Designing a nanobody against a Paenibacillus DUF6527 family protein

How does a binder cover a surface that mixes oily, polar and charged groups across strands and loops? Burying nonpolar side chains is favorable, but each polar group taken out of water needs a new partner. That is the problem posed by this site on a DUF6527 family protein from an unclassified Paenibacillus.

Target sequence: MILHPIEWSAGEKAWRFFCPGCKQFHPIVEGQWQFNGDMERPTFSPSLLVGAGTNEVCHSFIVDGKIQYLSDCFHELAGSTVDMPHSERKGMK

Starting nanobody (VHH): DVQLQASGGGSVQAGGSLRLSCVASQNISRFDSMGWYRQVPGSQRERVALINVDGTKYAGSVEGRFTISRDNAKNSIYLQMNNLKPEDSAVYYCRAQLFPEYWGQGTQVTVSS

Predicted starting complex, target first:
Amino acid sequence: MILHPIEWSAGEKAWRFFCPGCKQFHPIVEGQWQFNGDMERPTFSPSLLVGAGTNEVCHSFIVDGKIQYLSDCFHELAGSTVDMPHSERKGMK
Amino acid sequence: DVQLQASGGGSVQAGGSLRLSCVASQNISRFDSMGWYRQVPGSQRERVALINVDGTKYAGSVEGRFTISRDNAKNSIYLQMNNLKPEDSAVYYCRAQLFPEYWGQGTQVTVSS
């Protein structure tokens, strides 16, 4: 799966995707981001900013199933564009 | 709204141990990840430890000395800090990542040489 559902108590839909730059999942909540509804080629708008105020900023656009990293990302993929990876959901124990 | 309360900080001698606790106001199984960050004056917060569905991840400077753990029944995460060094002195914040993120108020850790 590219997008994995997250339960959300406020009735909003939430998703997580694997970020190969951060090597971890990032959440996105519908309602604050506009989603095109395409589970195979997701587009979310506006941009996604994770880790603001830390030394591990990840800033990207999610367009047509791709992650477009801005140059202010802390990781090696800064400024590049990659396909959103398929990943398996792993349960926490 | 999500509230996080961190506690367990204090002053210890180098080589000592402390255990930090962070209690969430909601069920923590709903968060995508939780973790501990630390900050010294004049710097940005840096990640110390992370726990999520994929397991745990540590900053290189604390690996082997610090252990993050999770107790869903108590809506809590913990940071066991062993063999503390003066470089570990900072304000420690807990964080919950769901949307976009929630932070605790921080707890001071001071390690004397």

All structures here are models, so read every effect on binding as a prediction. Numbering runs sequentially along each chain, without an antibody scheme. Mutations are always in the binder, and each mutant is built on and compared with the baseline, the best design so far.

Mutant 1. The starting nanobody has no reliably modeled position on the target, so its contacts are unknown. What does L98T, putting a smaller, polar side chain in CDR3, do? Result: The mutant underperforms in silico. Its placement is also uncertain, so contacts cannot say why.

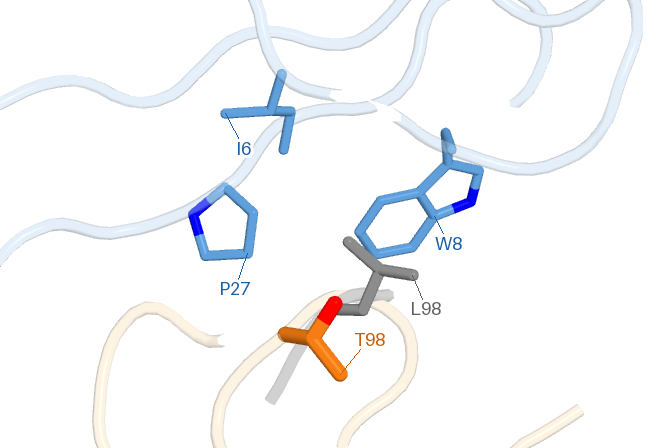
L98T near target I6, W8 and P27, with the old side chain gray, the new one orange and target residues blue. The close-ups each come from a single predicted structure, whose polar contacts are dashed; the text follows the consensus of the predictions, so the two can differ.

Mutant 2. What about R30F, which trades a positive charge in CDR1 for an aromatic ring? Result: The mutation is predicted to impair binding, again with no dependable interface to inspect.

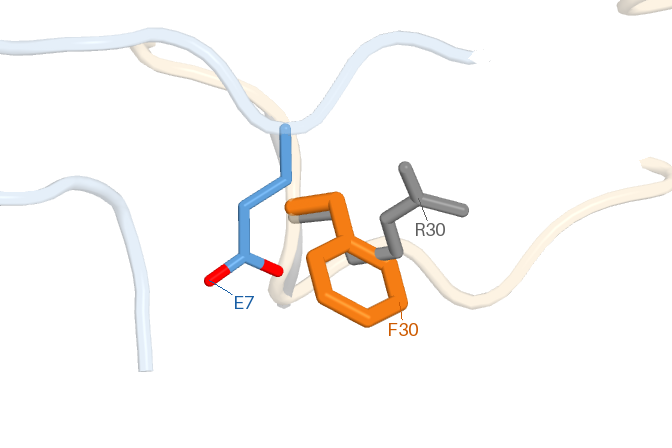
R30F near target E7, with the old binder superimposed on the new pose.

Mutant 3. How do tyrosines at both positions, R30Y and L98Y, fare? Result: The pair underperforms in silico. The docking stays unresolved, and the starting sequence remains the baseline.

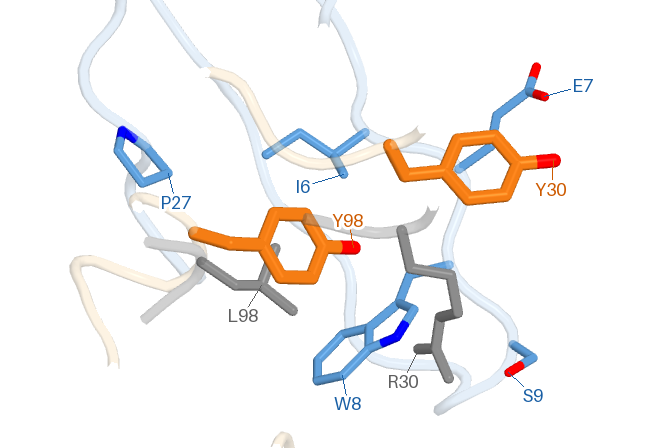
L98Y and R30Y with target I6, E7, W8, S9 and P27.

Mutant 4. In CDR2, N52Q lengthens an amide and D54T removes a negative charge, while F99Y adds a hydroxyl in CDR3. What follows? Result: This mutant outperforms the start in silico and becomes the baseline. A defined complex appears, with binder Q52 hydrogen-bonding to target Q24 and binder T54 grazing target F18 and K23. Binder Y99 rests against target W8, P27, V29, Q32 and W33, and hydrogen-bonds to that glutamine. Nonpolar burial with polar partners nearby may explain the gain, but no single mutation can be credited.

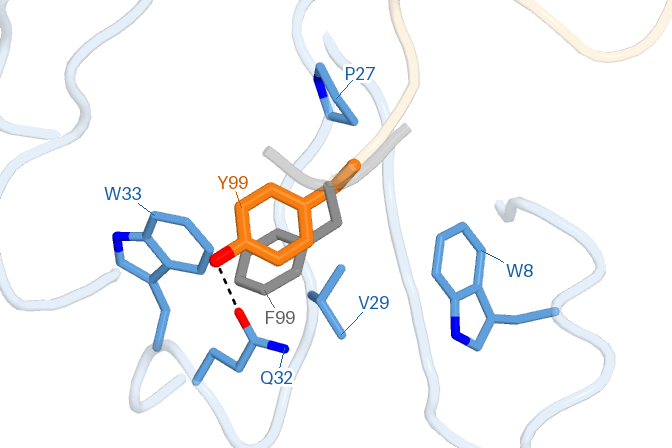
F99Y among target W8, P27, V29, Q32 and W33.

Mutant 5. Binder S33 in CDR1 brushes target Q24 and M92, while binder Q52 and Y99 make the contacts just described. What do S33Y, Q52K and Y99W do? Result: They are predicted to impair binding greatly. The defined docking is lost, possibly because the added bulk or charge does not fit.

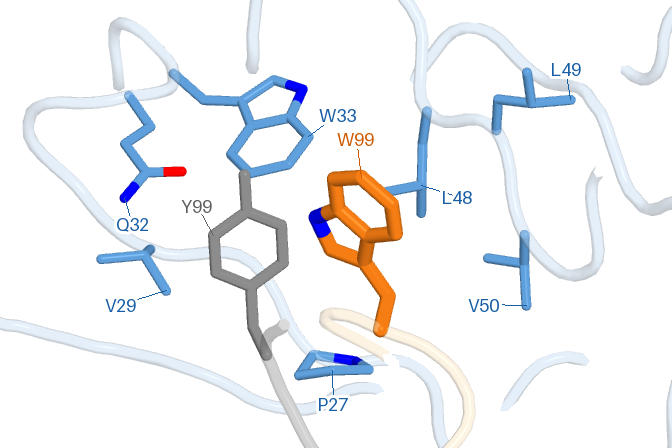
Y99W, overlaid on the earlier design's pose, near target P27, V29, Q32, W33 and V50.

Mutant 6. Binder F31 lightly contacts target R89 and M92, binder I51 target M92, and binder R95 target V50. How do F31W, I51Y and R95Q, one in each CDR, perform? Result: The mutant underperforms in silico. It cannot be placed reliably, leaving the cause open.

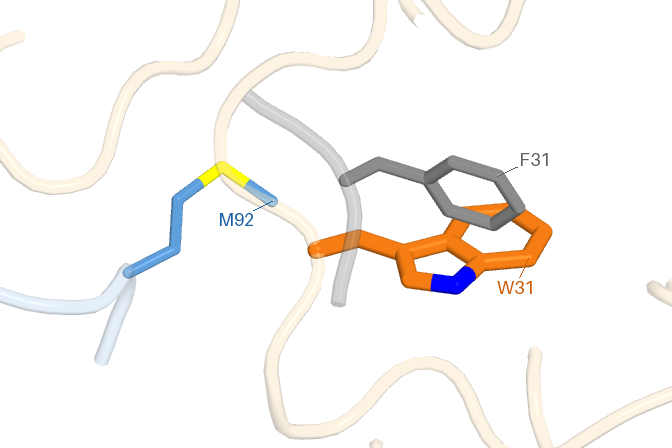
F31W, overlaid on the earlier design's pose, beside target M92.

Mutant 7. Binder I28 and S33 skim target M92, the serine also reaching target Q24, and binder L98 lies against target I6 and W8. What comes of I28M, S33M and L98Y? Result: The combination underperforms by a wide margin in silico, with no trustworthy complex to show which mutation is responsible.

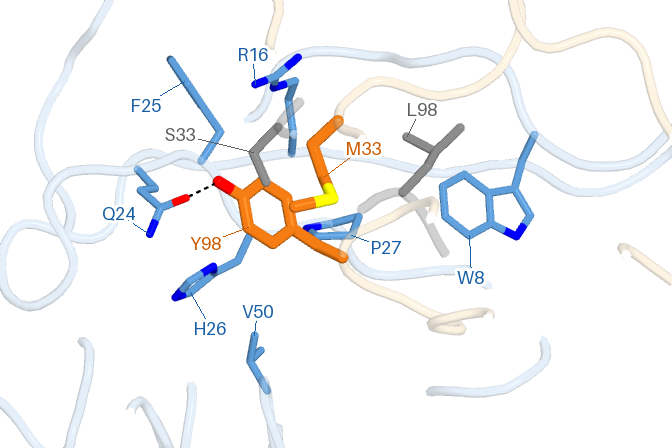
L98Y and S33M with target W8, R16, Q24, F25 and P27.

Mutant 8. Binder V53 nestles against target F25, R89 and M92, while binder K57 just reaches target C22, and binder E101 target G51 and A52. What happens with V53Y, K57F and E101Q? Result: Together they are predicted to impair binding severely, and the placement becomes uncertain. Crowding at binder position 53 is one possible cause.

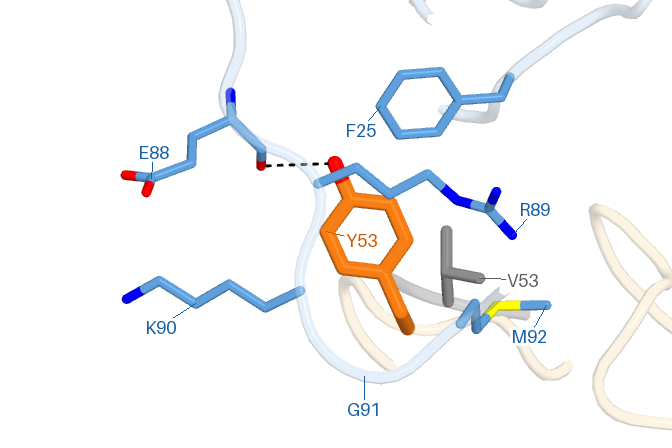
V53Y near target F25, R89, K90, G91 and M92.

Mutant 9. Binder P100 in CDR3 makes no consistent contact with the target. What does P100R change? Result: The mutant far outperforms the baseline in silico and replaces it. The arginine only grazes target P27 and Q32, but contacts shift elsewhere. Binder D32 gains a backbone hydrogen bond to target Q24, binder I51 settles against target M92, and binder Q52 pairs backbones with target K93 while giving up its bond to target Q24. Binder V53 and R70 lose their packing with target M92 and K93, respectively. Proline restricts the backbone, so replacing it may let the nanobody reseat itself.

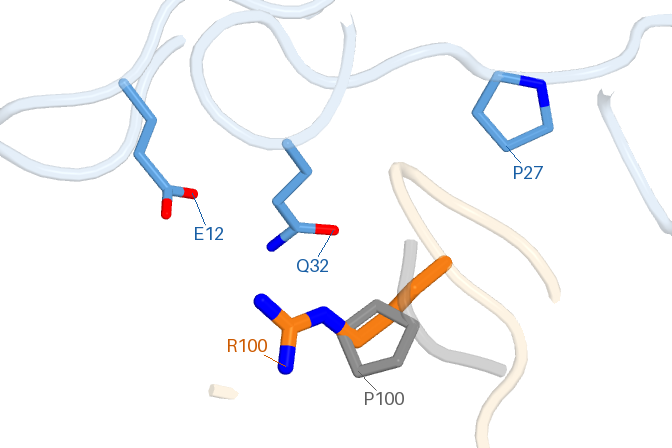
P100R with target E12, P27 and Q32.

Mutant 10. Binder G55 in CDR2 brushes target K93, and binder L98 leans on target I6. What is the effect of G55S with L98F? Result: The pair is predicted to impair binding sharply. The phenylalanine still meets target I6, but the serine has no stable partner. Binder D32 loses its backbone bond to target Q24, and binder M34 and I51 their packing with target M92. Perhaps the loop needs glycine's flexibility, though this is not tested separately.

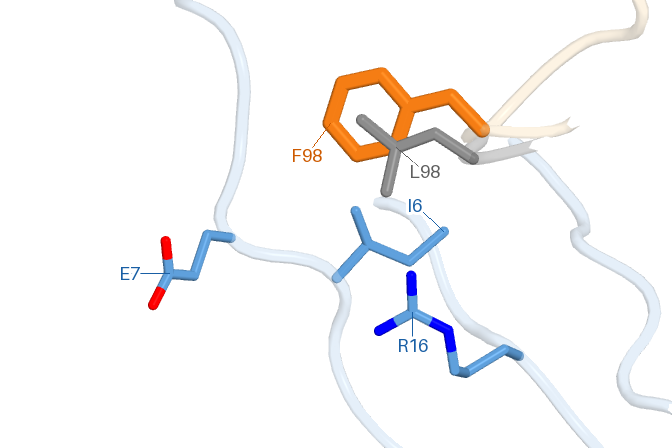
L98F near target I6, E7 and R16.

Mutant 11. Binder S33 sits at the fringe of target Q24 and M92, and binder R100 at that of target P27 and Q32. What do S33W and the charge reversal R100E bring? Result: The mutant underperforms heavily in silico and has no settled docking. Either bulk or charge could be responsible.

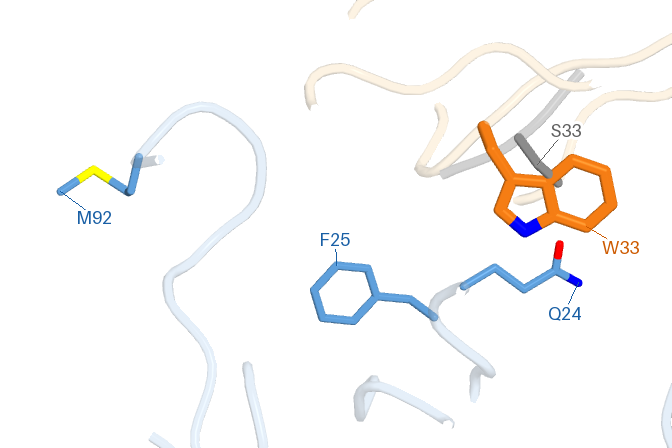
S33W beside target Q24, F25 and M92.

Mutant 12. Binder R30 skims target E7, R16 and R89, binder Y99 now rests on target I6, and binder E101 hydrogen-bonds to the backbone of target G51. How do R30P, Y99P and E101S fare? Result: They are predicted to impair binding greatly. Binder P99 meets target W8, A14, P27 and V29, but binder P30 makes only glancing contacts and S101 no lasting ones. Despite some gains elsewhere, binder D32 loses its hold on target Q24 and F25, and binder M34 on target M92. The prolines may distort their loops.

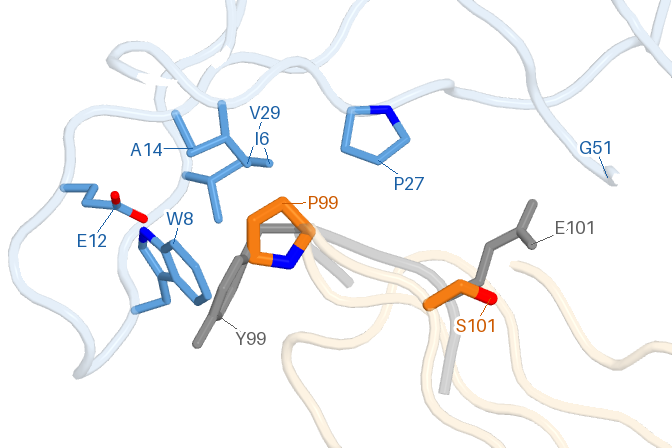
Y99P and E101S with target I6, W8, P27, V29 and G51.

Mutant 13. Binder L98 still lies against target I6. What does L98Y do alone? Result: Predicted binding is essentially unchanged, and the baseline keeps leucine. The tyrosine retains that contact and hydrogen-bonds to the backbone of target E7, while binder V53 picks up target K90. The new bond may merely repay the cost of taking a hydroxyl out of water.

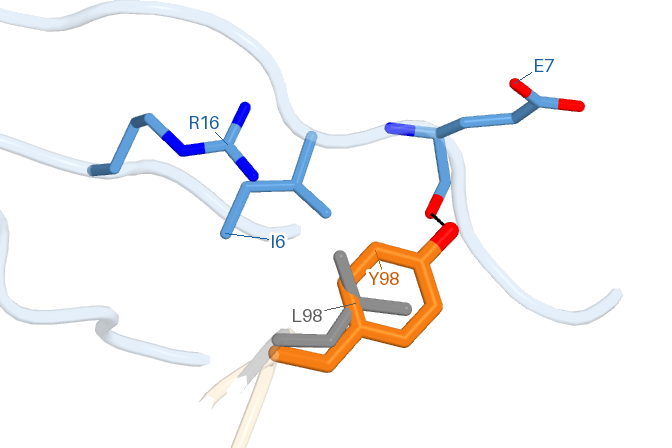
L98Y near target I6, E7 and R16.

Mutant 14. In CDR3, binder Q97 sits against target P27, and binder Y99 against target I6. What if both become aliphatic, through Q97L and Y99I? Result: The pair is predicted to improve binding and joins the baseline. Binder L97 keeps target P27, binder I99 spans target I6, W8 and V29, and binder L98 gains target W8. Branched hydrocarbon side chains probably suit this nonpolar patch.

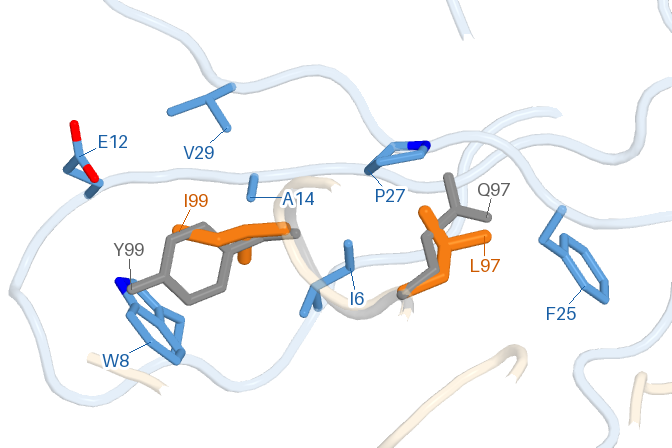
Y99I and Q97L with target I6, W8, P27 and V29.

Mutant 15. Binder D32 forms salt bridges with target R16 and R89, lies against target F25 and makes a backbone bond to target Q24. Binder I99 covers the nonpolar patch, and binder E101 meets target V50 and bonds to the backbone of target G51. What do D32S, I99T and E101M do? Result: In silico, the mutant underperforms by far. The threonine keeps isoleucine's neighbors, but the serine loses the salt bridges and the methionine touches target G51 without a hydrogen bond. Lost polar pairing plausibly outweighs new contacts, such as a backbone bond between binder F31 and target M92.

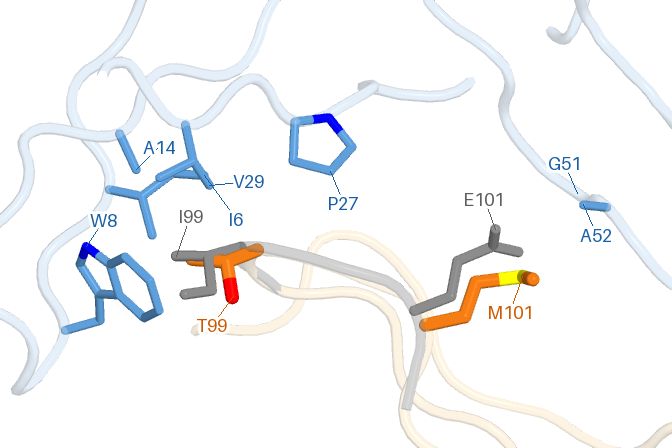
I99T and E101M with target I6, W8, V29, G51 and A52.

Mutant 16. Binder T54 lies against target F18 and K23 and hydrogen-bonds to that lysine's backbone, while binder R100 grazes target P27. What follows from T54V and R100P? Result: These mutations are predicted to impair binding strongly. Neither new residue holds a contact, and binder D32, M34 and I51 lose the same interactions as in mutant 10. Valine lacks the bonding hydroxyl and proline reverses mutant 9, so both may contribute.

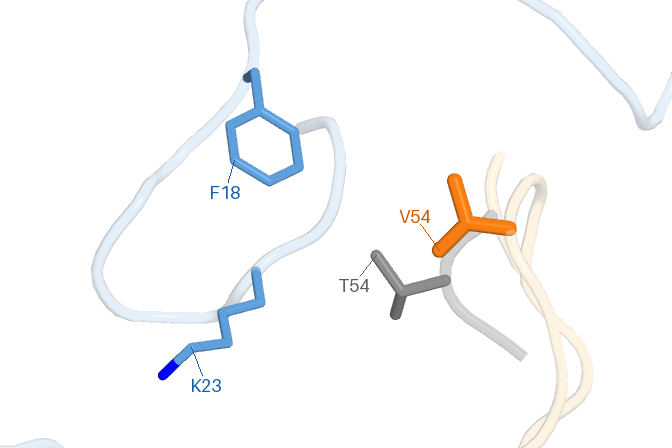
T54V beside target F18 and K23.

Mutant 17. Binder L97 rests on target P27. How does the smaller, more polar L97T compare? Result: The mutant performs about equally in silico, and leucine stays. Threonine makes the same contact. This tolerance hints that Y99I matters more in mutant 14, although it is never tested alone.

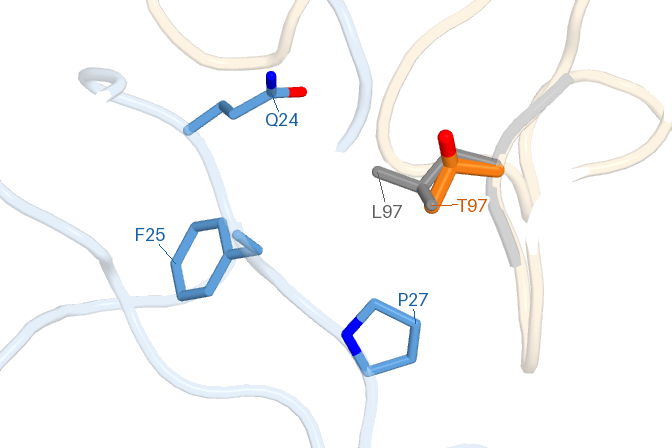
L97T with target Q24, F25 and P27.

Mutant 18. Binder R30 hydrogen-bonds to the backbone of target E7, and binder I99 covers target I6, W8 and V29. What about R30S with I99P? Result: The mutant underperforms greatly in silico. The serine makes a backbone bond to target R16 instead, and the proline loses target I6. Binder D32 and M34 shed the same contacts as in mutant 12, suggesting a disturbance that spreads beyond the mutated positions.

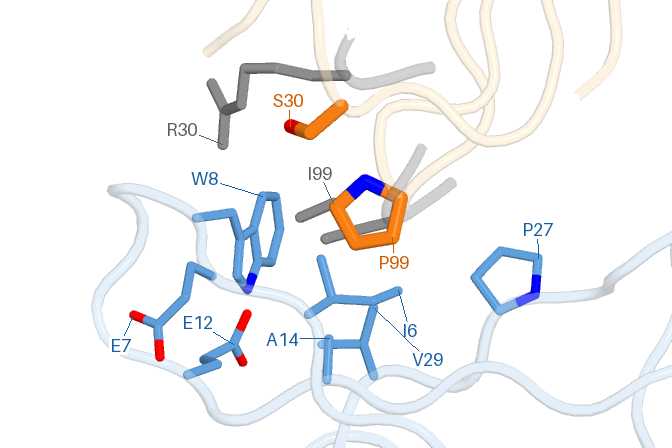
I99P and R30S with target I6, E7, W8 and V29.

The best design is mutant 14, which carries N52Q, D54T, Q97L, F99I and P100R and far outperforms the start in silico, with a confidently modeled interface.

Final sequence: DVQLQASGGGSVQAGGSLRLSCVASQNISRFDSMGWYRQVPGSQRERVALIQVTGTKYAGSVEGRFTISRDNAKNSIYLQMNNLKPEDSAVYYCRALLIREYWGQGTQVTVSS

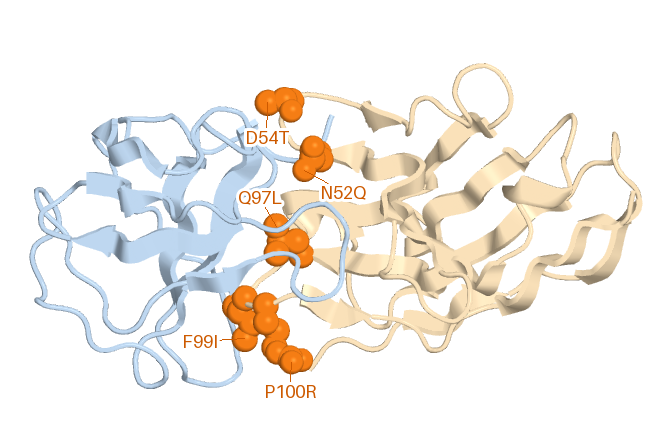
The whole final complex, with the target pale blue, the binder pale orange and side chains that differ from the start as orange spheres.

So what does this target want? In CDR3, the predictions favor nonpolar side chains at binder positions 98 and 99 over the patch of target I6, W8 and V29. Binder position 98 also tolerates tyrosine, and 97 takes leucine or threonine. At 100, arginine is strongly favored over proline, apparently for indirect reasons.

Around that patch, the models favor polar partners: binder D32 for target R16 and R89, and binder R30, T54 and E101 for the backbones of target E7, K23 and G51, respectively. Binder M34, I51 and R70 gather around target M92, and binder Q52 and V53 lie against target Q24. The framework adds contacts that no mutant probes, with binder Y37, Q44 to R47 and W103 meeting the target loop from G53 to E56.

The predictions argue against bulky residues at binder positions 33 and 53, proline at 99, and replacing binder R30, D32, G55 or E101, although most of these warnings rest on combined mutations. Above all, they favor preserving the backbone bond from binder D32 to target Q24 and the packing of binder M34 with target M92, whose loss repeatedly accompanies large drops in predicted binding.